# Designing a nanobody against a YolD-like protein

The target is a YolD-like protein from Oceanobacillus.

Target sequence: MSLYVQQEIGFQLMMAHKDNLLIKIEYHKDNNFYMEQGYIDSINYEDRYIKIVNKFGRVDFTKINLENIVKVFLL

Starting nanobody, numbered sequentially along the chain: QVQLQESGGGLVQAGGSLRLSCAASGTTFKPYYMGWYRQAPGKERELVAGISKSGTIFYADSVKSRFTISRDNAKNTVYLQMNSLKPEDTAVYYCAAYFRSPGSPTYWGQGTQVTVSS

A model of the two together, with the target as the first chain:
């Protein structure tokens, strides 16, 4: 994945988190591709992952490592 | 057909300033975000600065504090004020606009050359 695409994904995630946007994320894990839709609960910049929830205030989340994200859709 | 029109590039001495402009036309939709990318010869294209419709801003570390991005949503125009220019800022600068829709297309300008001489 090219440098500017990685930078753009980072910008999209920051924007979605700050603005509480609904997003859809395409990511890979264990050689499979997945789609997750929701809101960003948190971005851990040190450990390079995000937590996605389908509704604010929920405790169940999907953890996605930044390196595994292929594409972000701002819904 | 969405078209991006860039202006403001040129030759400038190190320490000088330039202001780039990019206007999106050919659509009634406002871009969800706009940004500036640059590519120097033999280098990968990199995101320099981006700004969303809501005003969320990104800067690459290499240009932080020297460059300022701003946006006029009424004109679908993005500006890049480049101060304290260095020879390493020499590149072709491309404007990009992202539209939220099925397929979520990104449109690119033709590029404008910025050359910073020492």
């Amino acid at each position: 994945m090219s440098l500017y695409v990685q930078q753009e994904i980072g910008f999209q995630l920051m924007m979605a988190h700050k603005d509480n946007l609904l997003i859809k994320i395409e990511y890979h894990k264990d050689n499979n591709f997945y789609m997750e839709q929701g809101y960003i609960d948190s971005i851990n910049y040190e450990d390079r992952y995000i937590k996605i929830v389908n509704k604010f205030g929920r405790v169940d989340f999907t953890k996605i490592n930044l390196e595994n994200i292929v594409k972000v859709f701002l819904l | 057909q969405v078209q991006l029109q860039e202006s403001g590039g040129g030759l400038v001495q190190a320490g000088g300033s330039l202001r780039l402009s990019c206007a999106a036309s050919g659509t009634t939709f406002k871009p969800y975000y706009m940004g500036w990318y640059r590519q120097a010869p033999g280098k990968e294209r990199e995101l320099v600065a981006g700004i969303s419709k809501s005003g969320t801003i990104f800067y690459a570390d290499s240009v932080k504090s020297r460059f300022t991005i701003s946006r006029d949503n009424a004109k679908n125009t993005v500006y890049l004020q480049m101060n304290s220019l260095k020879p390493e800022d020499t590149a072709v600068y491309y404007c990009a606009a992202y539209f939220r829709s099925p397929g979520s297309p990104t449109y690119w300008g033709q590029g404008t050359q910025v050359t910073v001489s020492s």

All structures and binding effects here are model predictions, and experiments might show something different.

## 1. Position 52

With lysine in place of the binder's Ser52, predicted binding is far weaker. This CDR2 serine rests against the target's Met15, and the variant finds no reliable pose. A long, charged side chain may not fit there.

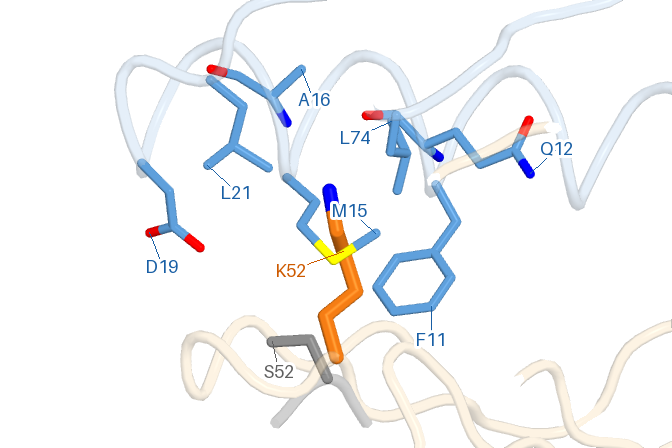
Lysine in place of Ser52 near the target's Met15 and Asp19, with the old side chain gray, the new one orange and target residues blue. The close-ups each come from a single predicted structure, whose polar contacts are dashed; the text counts only contacts that most of the models share.

## 2. Positions 32, 52 and 54

Carrying phenylalanine in place of Tyr32, aspartate in place of Ser52 and alanine in place of Ser54, the binder is expected to attach far less firmly. In the incumbent, CDR1's Tyr32 lies against the target's Met15, Leu21 and Leu74, while Ser54 hydrogen-bonds to its Asp19. The variant's placement is uncertain. Aspartate might repel Asp19, but no single swap can be blamed.

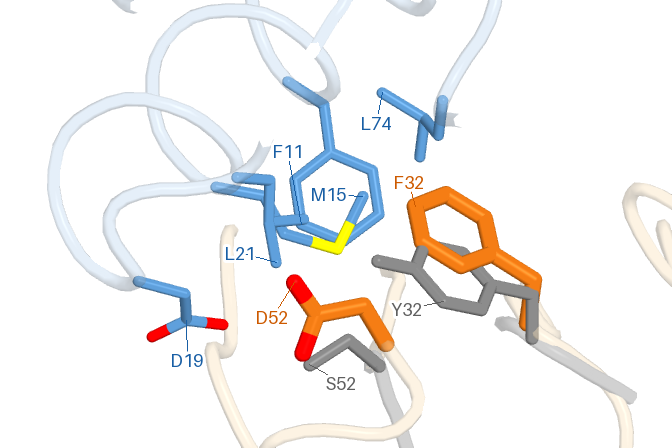
Phenylalanine in place of Tyr32 and aspartate in place of Ser52, with the target's Met15, Asp19, Leu21 and Leu74.

## 3. Position 57

The design with tyrosine in place of Ile57 performs about on par with the incumbent in the predictions. This CDR2 isoleucine only grazes the target's Phe11 and Met14. The tyrosine makes a backbone hydrogen bond to the target's Lys18, to no evident benefit, and is not kept.

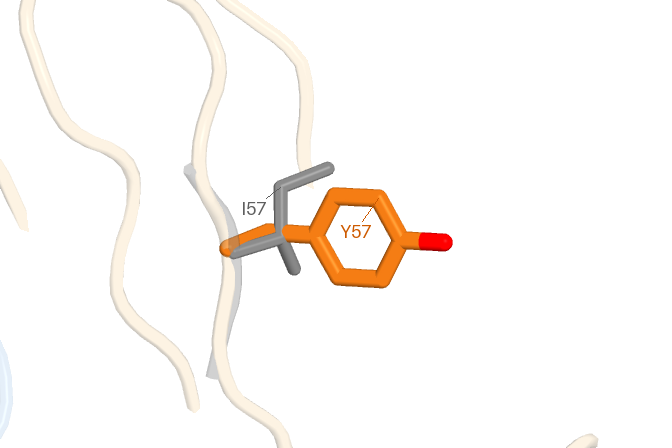
Tyrosine in place of the binder's Ile57.

## 4. Positions 32, 98 and 104

With alanine in place of Tyr32, phenylalanine in place of Tyr98 and glycine in place of Ser104, computed affinity declines. The latter two, in CDR3, only brush the target around Phe73, and the variant has no dependable pose. Losing the ring that covers the target's Met15, Leu21 and Leu74 could matter, though that swap is not isolated.

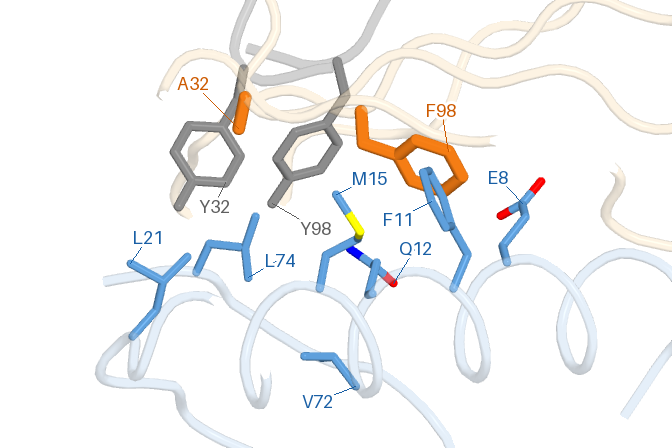
Alanine in place of Tyr32 and phenylalanine in place of Tyr98, with target residues including Glu8, Met15 and Leu74.

## 5. Position 100

Tryptophan in place of Arg100 pushes predicted binding sharply downward. The CDR3 arginine leans on the target's Leu74, whereas the variant cannot be placed with confidence. A rigid double ring may be a poor substitute for a flexible, charged chain.

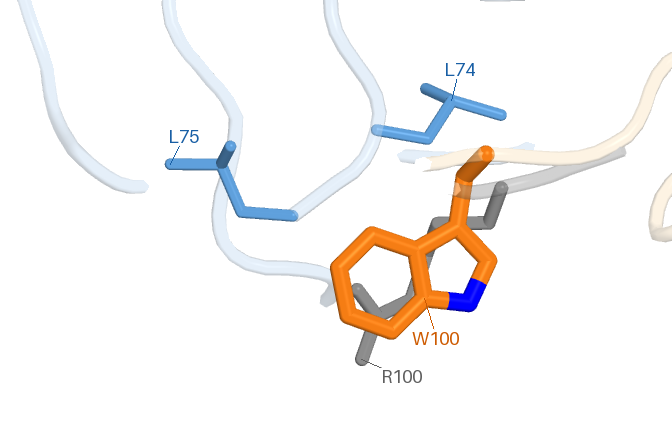
Tryptophan in place of Arg100, with the target's Leu74 and Leu75.

## 6. Position 54

For alanine in place of Ser54 alone, the predicted binding outlook is positive, and this design becomes the incumbent. The alanine gives up the hydrogen bond to the target's Asp19, but the binder's Ser52 takes it over. Ser104 now meets the target's Phe73 and bonds to its Leu74 backbone, while Tyr33 loses a hydrogen bond to the target's Gln12. The benefit seems to come from this wider rearrangement.

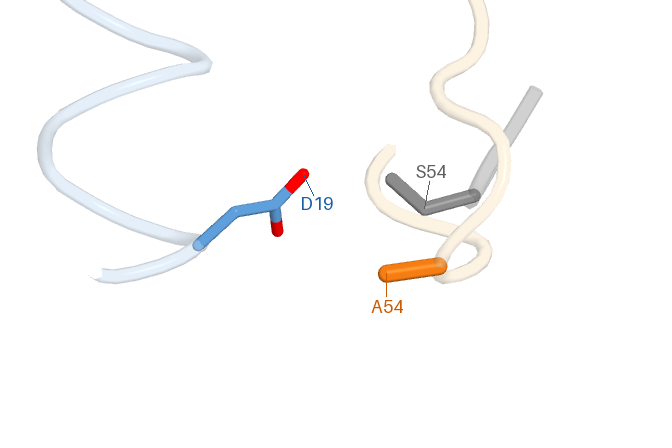
Alanine in place of Ser54, with the target's Asp19.

## 7. Position 33

Following a swap to leucine in place of Tyr33, the binder is predicted to bind far more strongly, giving a new incumbent. The CDR1 tyrosine sits against the target's Phe11, Gln12, Met15 and Leu74, with hydrogen bonds to the backbone of Gln12 and Ala16. Leucine keeps that packing without the bonds. Its smaller, branched side chain probably fits this mostly hydrophobic patch better.

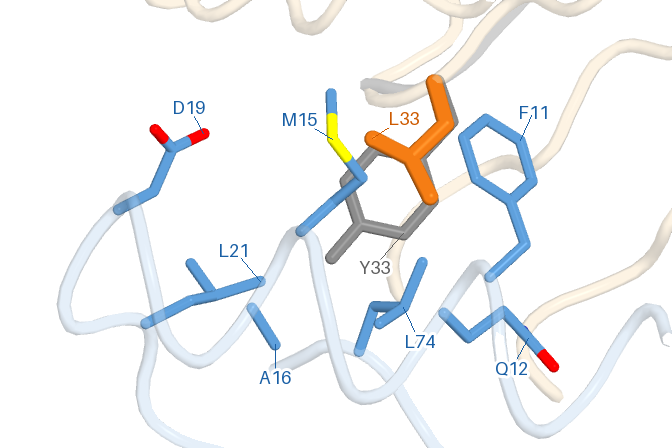
Leucine in place of Tyr33, with target residues including Phe11, Gln12, Met15 and Leu74.

## 8. Position 50

Carrying aspartate in place of Gly50, the binder should attach much less firmly, according to the model. This CDR2 glycine lies just within reach of the target's Phe11 and Met15, and the variant has no trustworthy pose. Aspartate would plausibly crowd that space and bury a charge.

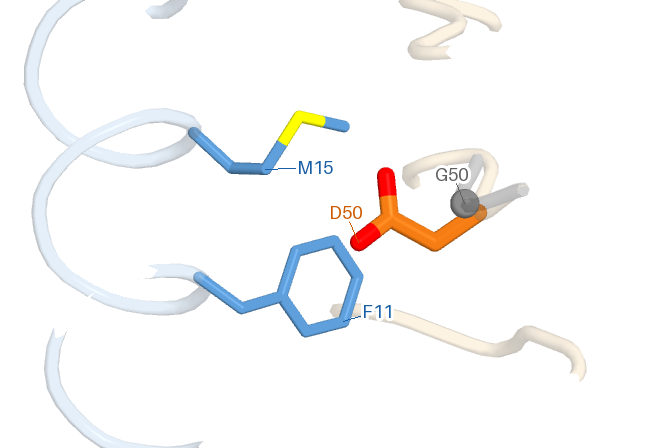
Aspartate in place of Gly50, with the target's Phe11 and Met15.

## 9. Position 52

The design with phenylalanine in place of Ser52 is predicted to perform far worse than the incumbent. Phenylalanine cannot supply the serine's hydrogen bond to the target's Asp19, and no convincing pose emerges. Together with the lysine and aspartate designs, this suggests a site for something small and uncharged.

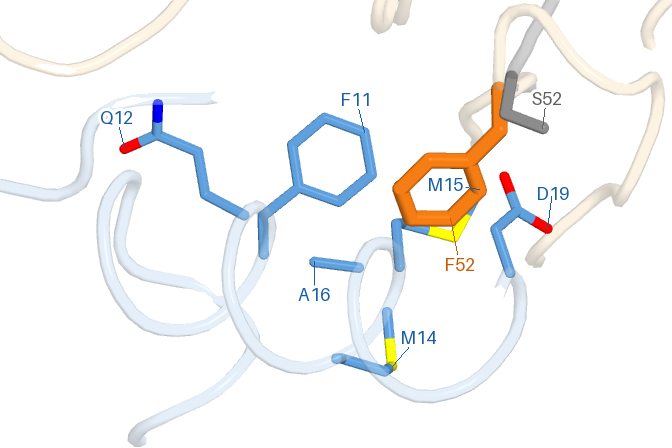
Phenylalanine in place of Ser52, with target residues including Met15 and Asp19.

## 10. Position 33

With alanine in place of Leu33, modelled affinity declines steeply. Alanine still reaches the target's Phe11 and Met15 but loses Gln12 and Leu74, and the binder shifts. Its framework residues Tyr37 and Leu47 pick up the target's Tyr4 and Gln7, while Ser104 lets go of Phe73 and Leu74, and Trp108 of Glu8. Alanine looks too small to fill the patch.

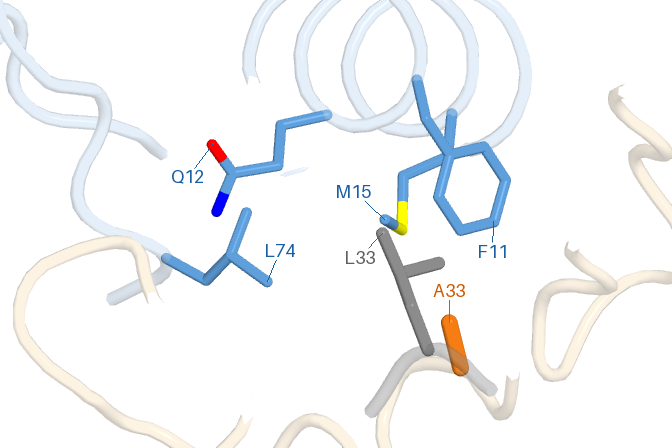
Alanine in place of Leu33, with the target's Phe11, Gln12, Met15 and Leu74.

## 11. Position 100

Leucine in place of Arg100 drives computed binding far downward. The incumbent's arginine lies along the target's Leu21 and Leu74 and hydrogen-bonds to its Leu75 backbone. The variant's pose is unresolved. As with tryptophan, hydrophobic bulk seems unable to replace a long chain with a charged tip.

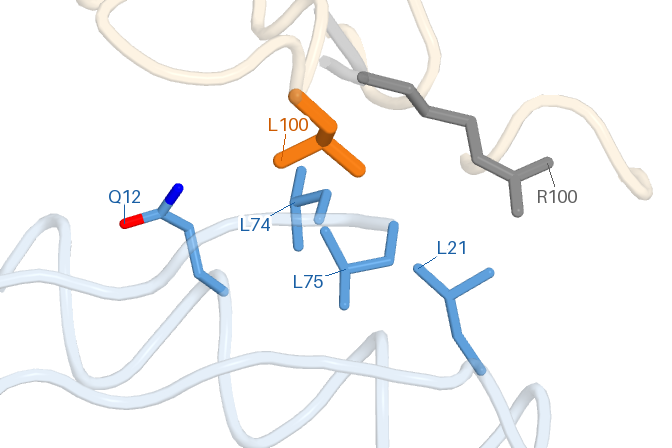
Leucine in place of Arg100, with target residues including Leu21, Leu74 and Leu75.

## 12. Positions 29, 30 and 51

For glutamate in place of Phe29, serine in place of Lys30 and tryptophan in place of Ile51, the computed outlook is positive, and all three enter the incumbent. The two CDR1 positions make no lasting target contact before or after. In CDR2, isoleucine skims the target's Met15, and tryptophan skims both Met15 and Phe11.

Elsewhere, the binder's Tyr32 gains contact with the target's Leu74, Ala54 with Asp19, and the Ser104 backbone with Lys71. The effect may be indirect, and it cannot be credited to any one swap.

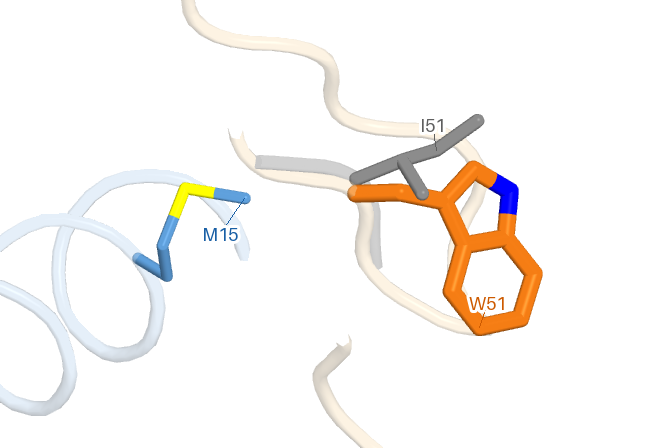
Tryptophan in place of Ile51, with the target's Met15.

## 13. Positions 33, 99 and 104

With aspartate in place of Leu33, tyrosine in place of Phe99 and glycine in place of Ser104, predicted binding is much weaker. In the incumbent, CDR3's Phe99 hardly meets the target's Leu74, while Ser104 engages its Lys71, Phe73 and Leu74. The variant lacks a reliable pose. A charge in Leu33's hydrophobic patch is a natural suspect, but the other swaps may contribute.

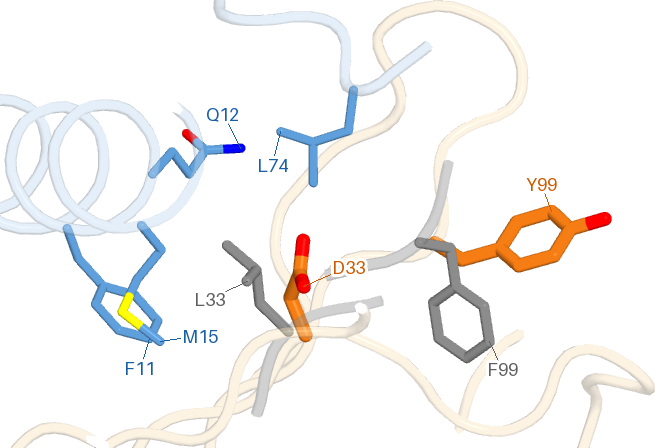
Aspartate in place of Leu33 and tyrosine in place of Phe99, with the target's Phe11, Gln12, Met15 and Leu74.

## 14. Position 35

Carrying aspartate in place of Gly35, the binder is expected to hold on far less firmly. This CDR1 glycine lightly touches the target's Phe11, and the variant's position is uncertain. There may be no room for a charged side chain beside that ring.

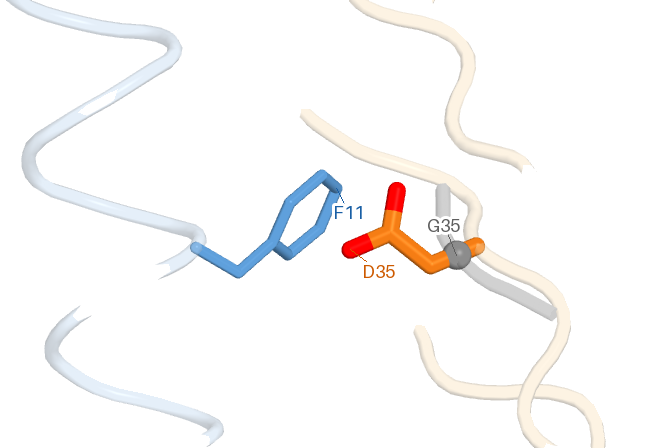
Aspartate in place of Gly35, with the target's Phe11.

## 15. Position 103

The design with arginine in place of Gly103 is predicted to roughly match the incumbent and is not kept. The CDR3 glycine's backbone bonds to the target's Lys71, whereas arginine only brushes Lys71 and Phe73. The binder's Arg100 gains the target's Leu21 and Ser101 forms a backbone bond with Leu74, while Tyr32 loses Leu74. These changes appear to cancel.

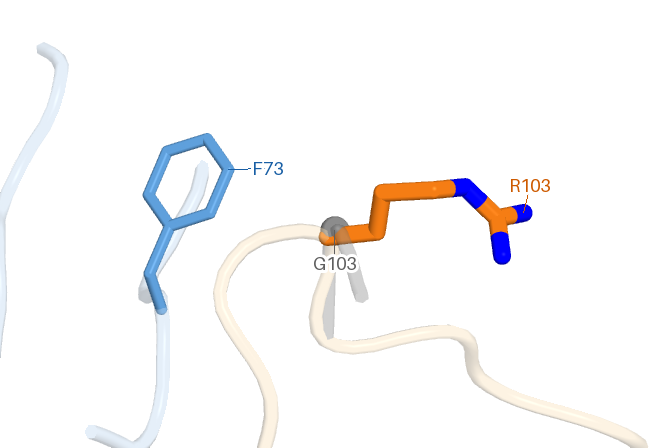
Arginine in place of Gly103, with the target's Phe73.

## 16. Positions 58, 98 and 100

With tryptophan in place of Phe58, valine in place of Tyr98 and lysine in place of Arg100, predicted affinity holds about steady, so the incumbent stays. Either ring at CDR2 position 58 rests on the target's Met14. Valine loses the tyrosine's contacts with the target's Glu8 and Phe11, keeps Gln12 and adds Leu74.

Lysine retains the target's Leu74 and bonds to its Leu75 backbone, consistent with a preference for long, positive side chains. The binder's Arg45 and Thr106 also gain the target's Gln7 and Glu8, respectively. Individual gains and losses could be masking each other.

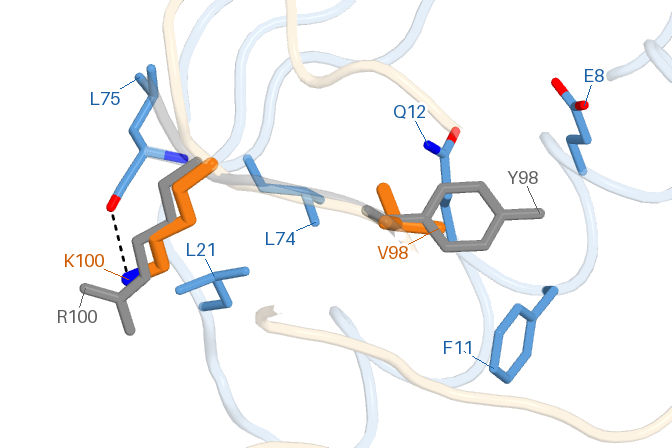
Valine in place of Tyr98 and lysine in place of Arg100, with target residues including Glu8, Gln12, Leu74 and Leu75.

## What this target wants

The best is design 12, which carries Glu29, Ser30, Leu33, Trp51 and Ala54. It has a confidently modelled interface and is predicted to bind far better than the start.

Final sequence: QVQLQESGGGLVQAGGSLRLSCAASGTTESPYLMGWYRQAPGKERELVAGWSKAGTIFYADSVKSRFTISRDNAKNTVYLQMNSLKPEDTAVYYCAAYFRSPGSPTYWGQGTQVTVSS

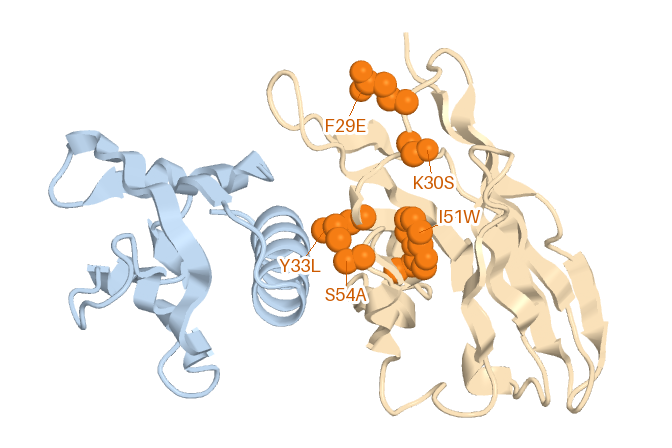
The final complex, with the target pale blue, the binder pale orange and side chains that differ from the start as orange spheres.

The predictions favor a medium-sized hydrophobic side chain at binder position 33, covering the target's Phe11, Gln12, Met15 and Leu74. Leucine does much better there than tyrosine or alanine. Around the target's Asp19, they favor serine at 52 and alanine at 54, with the binder's Tyr32, Ser52 and Thr56 supplying hydrogen bonds.

In CDR3, position 100 seems to want a long, positive side chain against the target's Leu74. The binder's Gly103 and Ser104 hold the target strand from Lys71 to Leu74, and its Tyr98 and Trp108 bond to the target's Glu8, though neither Gly103 nor Tyr98 appears essential.

The predictions argue against aspartate at binder positions 35 and 50, large or charged residues at 52, and leucine or tryptophan at 100.